Side-chain replacements in a nanobody against a death-on-curing family toxin

The target is a death-on-curing family toxin from a type II toxin-antitoxin system of Methanoregula sp., possibly one domain of the full protein. The site combines helical residues, including Phe47, Tyr48, Glu111, Lys115 and Glu116, with strand residues Tyr84 and Ala118 to Leu120 and loop residues such as Thr45. All structures are models, and every gain, loss or lack of change in binding is computed rather than measured.

Target sequence: MSDLSVERVVVIHNDIIEEYGGERGVRDLATIENLIYYRLDCKGTIFYKASIVLHSICTEHPFIDGNKRTAFVVADNLLKDGGYCIQTSNDEVVKFMLEVAQYTHTIASVEKWIKENAFLQTA

Starting nanobody, numbered sequentially rather than by an antibody scheme: QVQLQESGGGLVQPGGSLRLSCAASGSISSLNMMGWYRQAPGKQREPVAISQSGGRTSYAEPVKGRFTISRDNAQNKVYLQMNSLKPEDTAVYYCWLVGDDPSADSWGQGTQVTVSS

Structure prediction before any mutation:
């Protein structure tokens, strides 16, 4: 079980809305609970689990607004637990997240992108 | 499932060098994420050096400038050149690979590196 919790995901969403605007709120709590308690309870690398998180939040829209940004930040937070983070240009992140939101990526292709853009954290 | 076997560990004085080698039992490719983790006594296993497709490498801050990762896809090997070794580098070093399908990692059994005067 990851250290990621339903509460942590909602706090991240709230912070995203506070910084970038939009309507705060959970539209589908069951999607978040299924992600945390069931889908992440699996064997796999942190890159695989981050890909599940990113893809699920981005495409299943458990929040009223901010699903793309929340998906990315939650996935990046999970990578940080393993000593990694995503580092690429803001334009590339925006482009990629739009592609995921348009259902052009699978979990496997999201994981590939994550592995290509993951860096070890610097202090 | 790819099996990994490390070699090259040992006892070395501070300031010395070691070269770790990892042999893979199957094909590795530039698309796989590969590298080295280490686990010091009483600490969590942590990433040290990562090699990615396109030749990109990434290093943990404590080893930057001192360690160099390289790979030989034709011979299915990955290496870690460790220079200017310090007592804090003492750990079991693990070779690690994440494949493309299924997305699961493979770990070597580990090789002990001890840096002591």
């Amino acid at each position: 079980m990851s250290d990621l919790s339903v509460e942590r995901v909602v706090v991240i969403h709230n912070d995203i809305i506070e910084e970038y605007g939009g309507e705060r709120g959970v539209r589908d709590l069951a999607t978040i609970e299924n992600l945390i308690y069931y889908r992440l309870d699996c064997k796999g690398t942190i890159f695989y689990k981050a890909s599940i998180v990113l893809h699920s939040i981005c495409t299943e829209h458990p929040f009223i607004d901010g699903n793309k940004r929340t998906a990315f930040v939650v996935a990046d937070n999970l990578l940080k637990d393993g000593g990694y983070c995503i580092q690429t240009s803001n334009d590339e992140v925006v482009k990629f997240m739009l592609e995921v939101a348009q259902y052009t990526h699978t979990i496997a292709s999201v994981e590939k992108w994550i592995k290509e853009n993951a860096f070890l954290q610097t202090a | 499932q790819v099996q990994l076997q490390e070699s090259g560990g040992g006892l070395v004085q501070p300031g010395g060098s070691l070269r770790l080698s990892c042999a893979a039992s199957g094909s590795i490719s530039s698309l796989n994420m590969m590298g080295w983790y280490r686990q010091a006594p009483g600490k969590q296993r942590e990433p040290v050096a990562i090699s990615q497709s396109g030749g990109r490498t990434s290093y943990a801050e404590p080893v930057k400038g001192r360690f160099t990762i390289s790979r030989d896809n034709a011979q299915n090997k990955v290496y870690l050149q460790m220079n200017s070794l310090k007592p804090e580098d003492t750990a079991v070093y693990y070779c690690w690979l994440v494949g493309d399908d299924p997305s699961a990692d493979s770990w070597g059994q580990g090789t002990q590196v001890t840096v002591s005067s």

The nanobody's CDR2 loop lies along target residues 115 to 120, while CDR3 reaches Thr45, Phe47, Tyr48, Glu111 and Lys115. Each design is built from and compared with the reference, the best design so far. Replacements are always in the nanobody.

With arginine in place of Gly54 in CDR2, predicted affinity rises. Glycine has no steady target contact, whereas arginine forms a salt bridge with the target's Glu116. This pairing of opposite charges probably explains the gain, and the design becomes the reference.

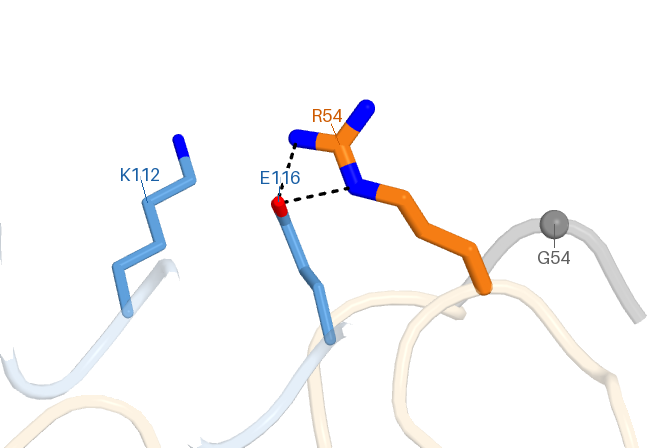
Arginine in place of Gly54 near Lys112 and Glu116, with close-ups showing old side chains in gray, new ones in orange and target residues in blue. The close-ups each come from a single predicted structure, whose polar contacts are dashed; the text follows the consensus of the predictions, so the two can differ.

Valine in place of Ser58 in CDR2, together with leucine in place of Asp105 in CDR3, has a strongly negative predicted effect. No reliable pose emerges. In the reference, Ser58 rests against the target's Phe119 and Leu120 and hydrogen-bonds to the Leu120 backbone, while Asp105 lies against Thr45. Both replacements remove polar groups, but their effects cannot be separated here.

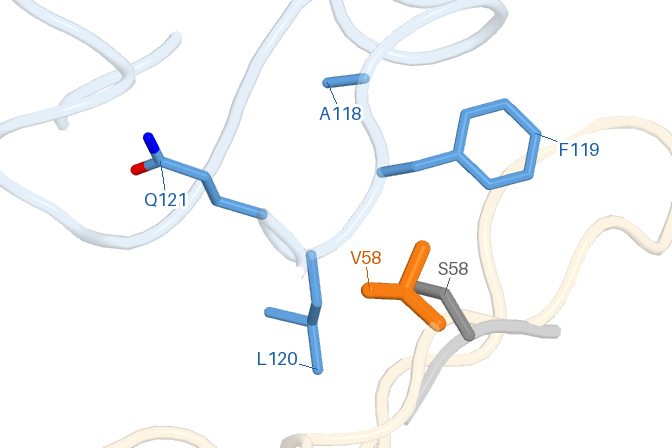
Valine in place of Ser58 near target residues Ala118 to Gln121, with the variant laid onto the reference pose.

Isoleucine in place of Arg56 in CDR2, again with leucine in place of Asp105, comes out far behind in the prediction. The model cannot place this design with confidence. Arg56 lies against the target's Phe119 and hydrogen-bonds to the Glu116 backbone, a bond that isoleucine's side chain cannot make. The shared Leu105 could equally be responsible.

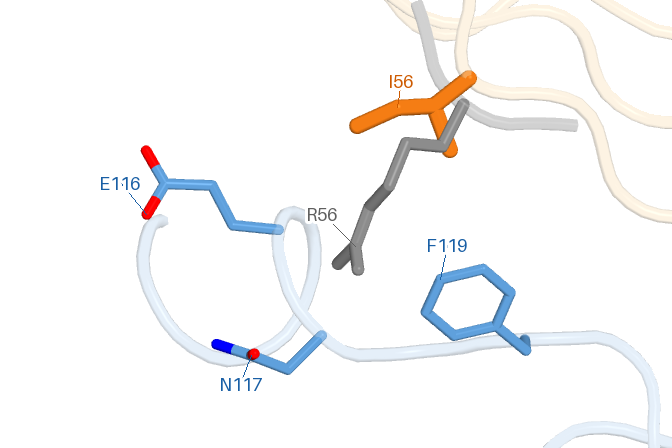
Isoleucine in place of Arg56 near the target's Glu116, Asn117 and Phe119, with the variant laid onto the reference pose.

Threonine in place of Ser53 in CDR2 and asparagine in place of Pro102 in CDR3 leave predicted affinity about the same. Serine only grazes the target's Glu116, and threonine grazes both Lys115 and Glu116. Asparagine loses proline's packing against Tyr48, which suggests that this contact contributes little. The reference is retained.

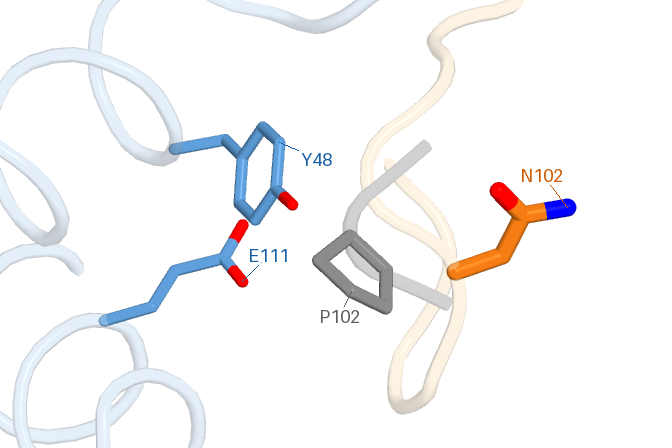
Asparagine in place of Pro102, shown with the target's Tyr48 and Glu111.

In CDR3, arginine in place of Gly99 with asparagine in place of Ser103 is predicted to impair binding. Position 99 keeps its backbone hydrogen bond to the target's Lys115. Position 103 trades faint contact with Lys43 and Gly44 for faint contact with Thr45, Tyr48 and Glu111. These contacts do not explain the decline.

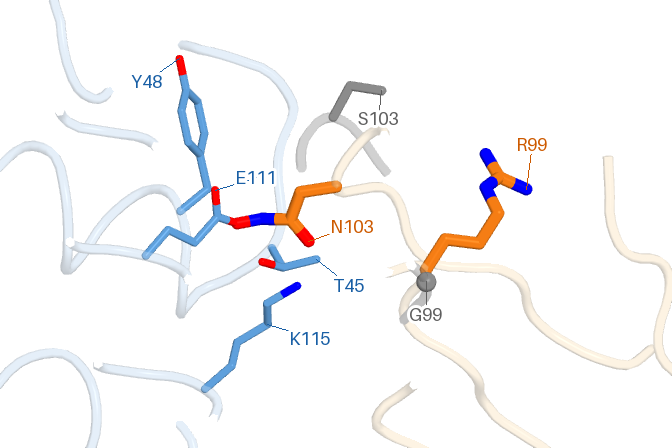
Arginine in place of Gly99 and asparagine in place of Ser103 with the target's Thr45, Tyr48, Glu111 and Lys115, the old binder laid onto the new pose.

A design with proline in place of Arg54, valine in place of Ser58 and isoleucine in place of Ser103 is computed to be highly unfavorable. Its pose is unresolved. It gives up the side chains that bond to the target's Glu116 and the Leu120 backbone, so several causes are plausible.

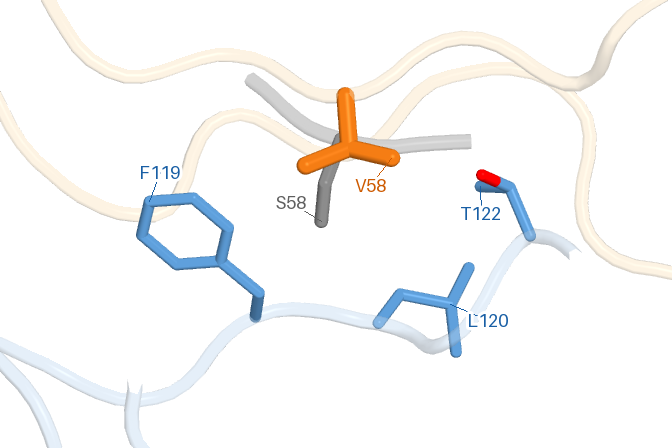
Valine in place of Ser58 near the target's Phe119, Leu120 and Thr122.

With lysine in place of Arg56 and serine in place of Pro102, predicted affinity falls sharply. No dependable pose is found. Lysine keeps the positive charge but may not reproduce arginine's bond to the target's Glu116 backbone. Serine also removes the rigid ring that meets Tyr48, although the earlier design with asparagine there tolerates that loss.

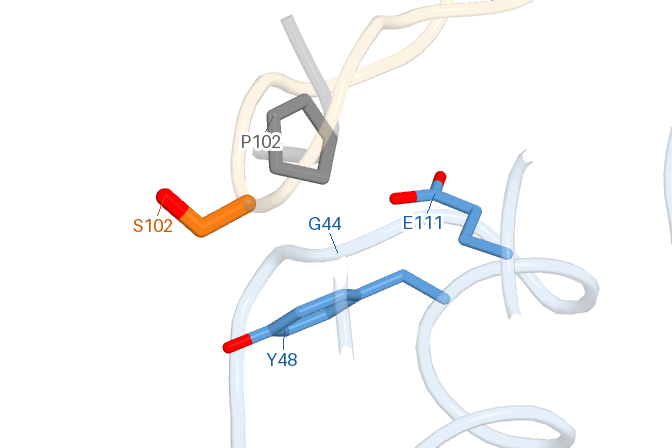
Serine in place of Pro102 near the target's Gly44, Tyr48 and Glu111.

Serine in place of Gly99, on its own, has a large negative predicted effect. The binding geometry becomes uncertain. Glycine bonds to the target's Lys115 through its backbone, which serine could also do, so the contacts offer no clear explanation.

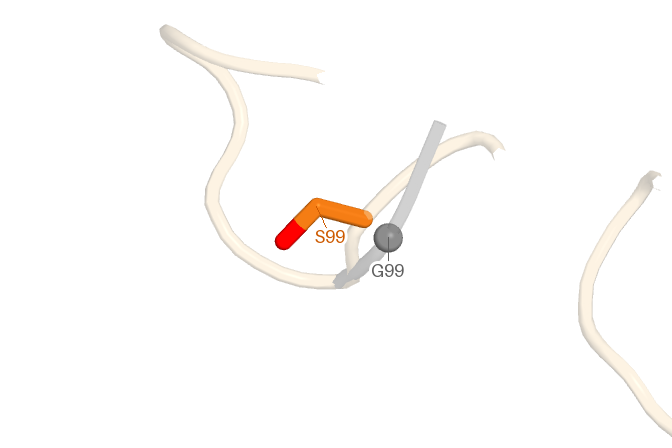
Serine in place of Gly99, with no target residue close enough to be drawn.

Tyrosine in place of both Trp96 and Ser103 in CDR3 is predicted to impair binding severely. This design also lacks a trustworthy pose. Tyrosine may cover the target's Phe47 less well than tryptophan's larger ring system, or may fit poorly where the small serine brushes Lys43 and Gly44.

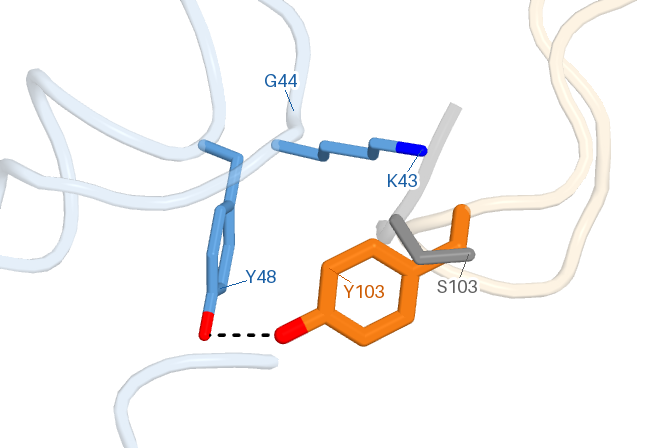
Tyrosine in place of Ser103 near the target's Lys43, Gly44 and Tyr48.

Threonine in place of Ser58 comes out far behind in the prediction. No convincing pose remains, even though threonine keeps the hydroxyl group. Like valine, it branches next to the backbone, suggesting that there is little spare room where serine meets the target's Phe119 and Leu120.

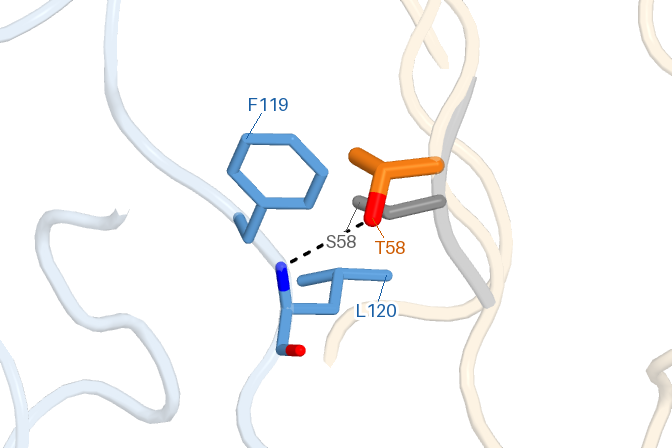
Threonine in place of Ser58 beside the target's Phe119 and Leu120.

Lysine in place of Asp105 is computed to be strongly unfavorable. The complex is no longer modelled reliably. Aspartate's packing against the target's Thr45 hardly explains so large a loss. Since both leucine designs also fare badly, its short, acidic side chain may matter to local fit or loop shape.

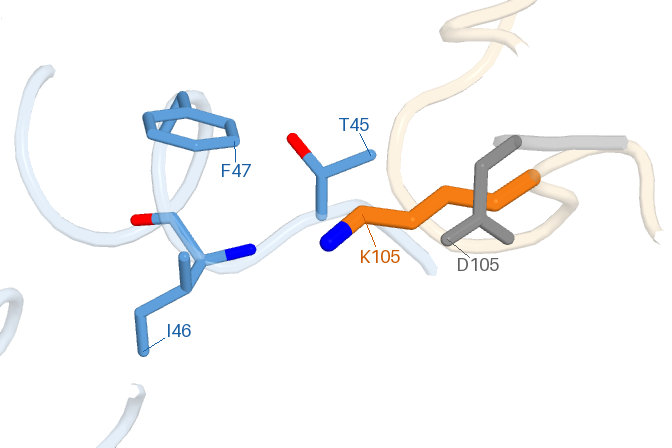
Lysine in place of Asp105 near the target's Thr45, Ile46 and Phe47, with the variant laid onto the reference pose.

With asparagine in place of Gln52 in CDR2 and histidine in place of Ser103, predicted affinity rises substantially. Gln52 bonds to the target's Ala118 backbone and leans on Phe119, whereas the shorter asparagine bonds to the backbones of both Glu116 and Ala118. Neighboring Ser53 now packs against Lys115 and bonds to the Lys115 and Glu116 backbones.

Where Ser103 makes only glancing contacts, histidine packs against the target's Tyr48, hydrogen-bonds to Glu111 and forms a backbone-to-backbone bond with Thr45. The nanobody's Met33 loses contact with Tyr84. Both loops appear better anchored, although neither replacement can be credited alone. This design becomes the reference.

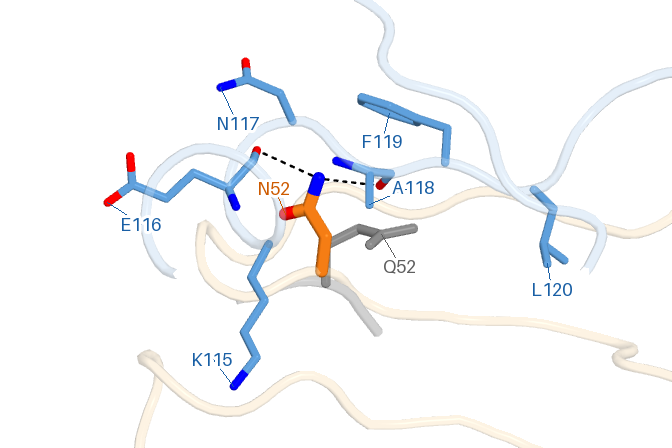
Asparagine in place of Gln52 alongside target residues Lys115 to Leu120.

Threonine in place of Ala104 in CDR3 has an essentially neutral predicted effect. Either residue only brushes the target's Thr45. A salt bridge between the nanobody's Asp100 and the target's Lys115 disappears at no evident cost, and the reference stands.

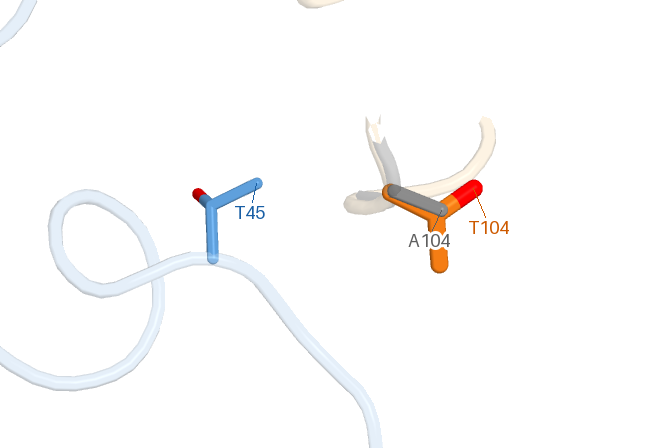
Threonine in place of Ala104 near the target's Thr45.

Combining lysine in place of Arg56, serine in place of Pro102 and threonine in place of Ala104 is predicted to improve binding. Lysine preserves the packing against the target's Phe119, position 102 has no steady contact before or after, and position 104 still grazes Thr45. Framework Pro47 gains contact with the target's Tyr84, while the Asp100 salt bridge is again lost.

These contacts do not clearly account for the gain. The same Lys56 and Ser102 pair fares very poorly in the earlier design, so context evidently matters. In the current reference, Arg56 no longer bonds to Glu116 and Pro102 no longer meets Tyr48, perhaps leaving less to lose. All three replacements are carried forward.

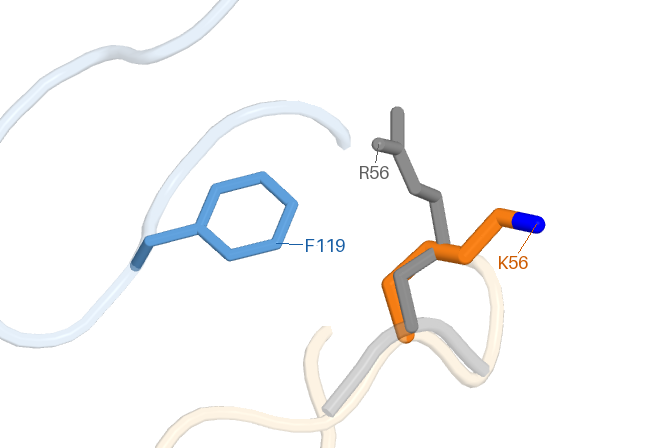
Lysine in place of Arg56 beside the target's Phe119.

For proline in place of Ser53, the predicted effect is negative. Proline packs against the target's Lys115 and Glu116 but loses serine's hydrogen bonds to their backbones, probably because it has neither a backbone NH nor a hydroxyl. The nanobody's Ser58 also loses its packing against Leu120.

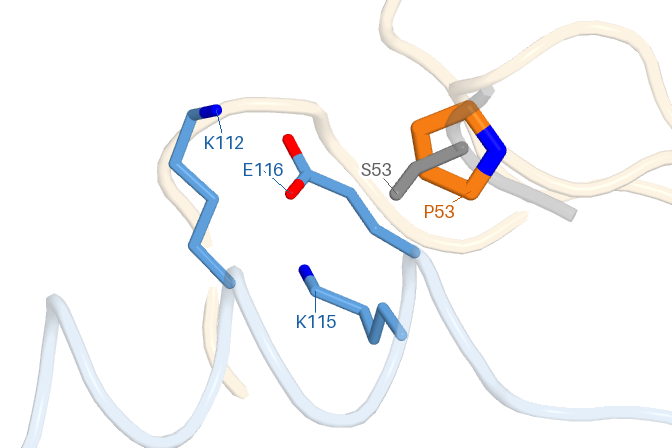
Proline in place of Ser53 near the target's Lys112, Lys115 and Glu116.

Leucine in place of Gly99 leaves predicted affinity roughly unchanged. The backbone bond to the target's Lys115 persists. The nanobody's Tyr37 gains packing against Tyr84, and Asp100 gains a salt bridge with Lys112 and a backbone bond to Lys115, without a net benefit. Size alone therefore seems not to explain the serine result, although that design has a different background. The reference is kept.

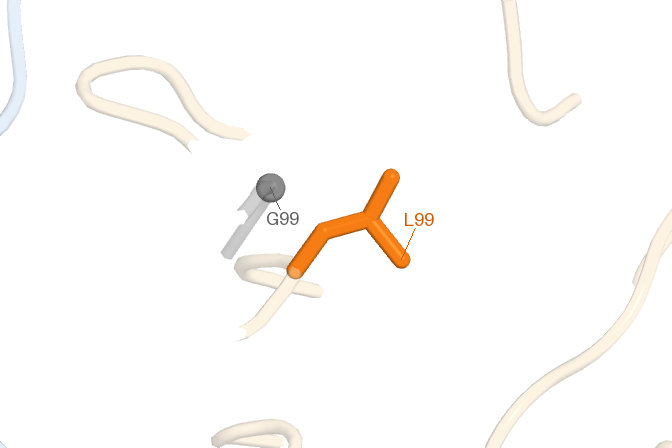
Leucine in place of Gly99, with no target residue near enough to be drawn.

The best design overall carries Asn52, Arg54, Lys56, Ser102, His103 and Thr104. It comes out far ahead of the starting nanobody in the prediction, and its interface is modelled with confidence.

Final sequence: QVQLQESGGGLVQPGGSLRLSCAASGSISSLNMMGWYRQAPGKQREPVAISNSRGKTSYAEPVKGRFTISRDNAQNKVYLQMNSLKPEDTAVYYCWLVGDDSHTDSWGQGTQVTVSS

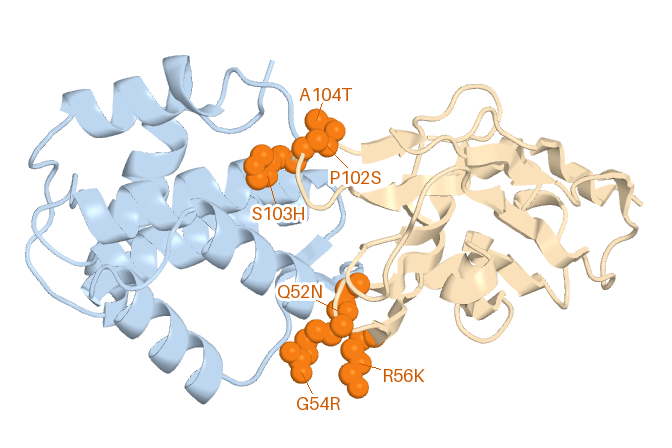
The final complex, with the target in pale blue, the nanobody in pale orange and side chains that differ from the start as orange spheres.

For this target, the predictions favor a CDR2 that hydrogen-bonds to the exposed backbone from Lys115 to Leu120, using the short polar side chains of Asn52, Ser53 and Ser58. They also favor arginine at 54 to pair with the target's Glu116 and a long side chain at 56 against Phe119. In CDR3, His103, introduced together with Asn52, offers a ring to Tyr48 and a polar group to Glu111, while the backbone at 99 holds Lys115.

The target's Phe47, Tyr84 and Leu120 are covered by the nanobody's largely nonpolar Met33, Tyr37, Pro47, Ile50 and Trp96, although none of these is tested alone. The predictions argue against branching at 58, proline at 53, serine at 99 and replacing Asp105 with lysine or possibly leucine. Positions 102 and 104 appear more permissive, but a combination that is computed to be unfavorable in one background can be part of a gain in another.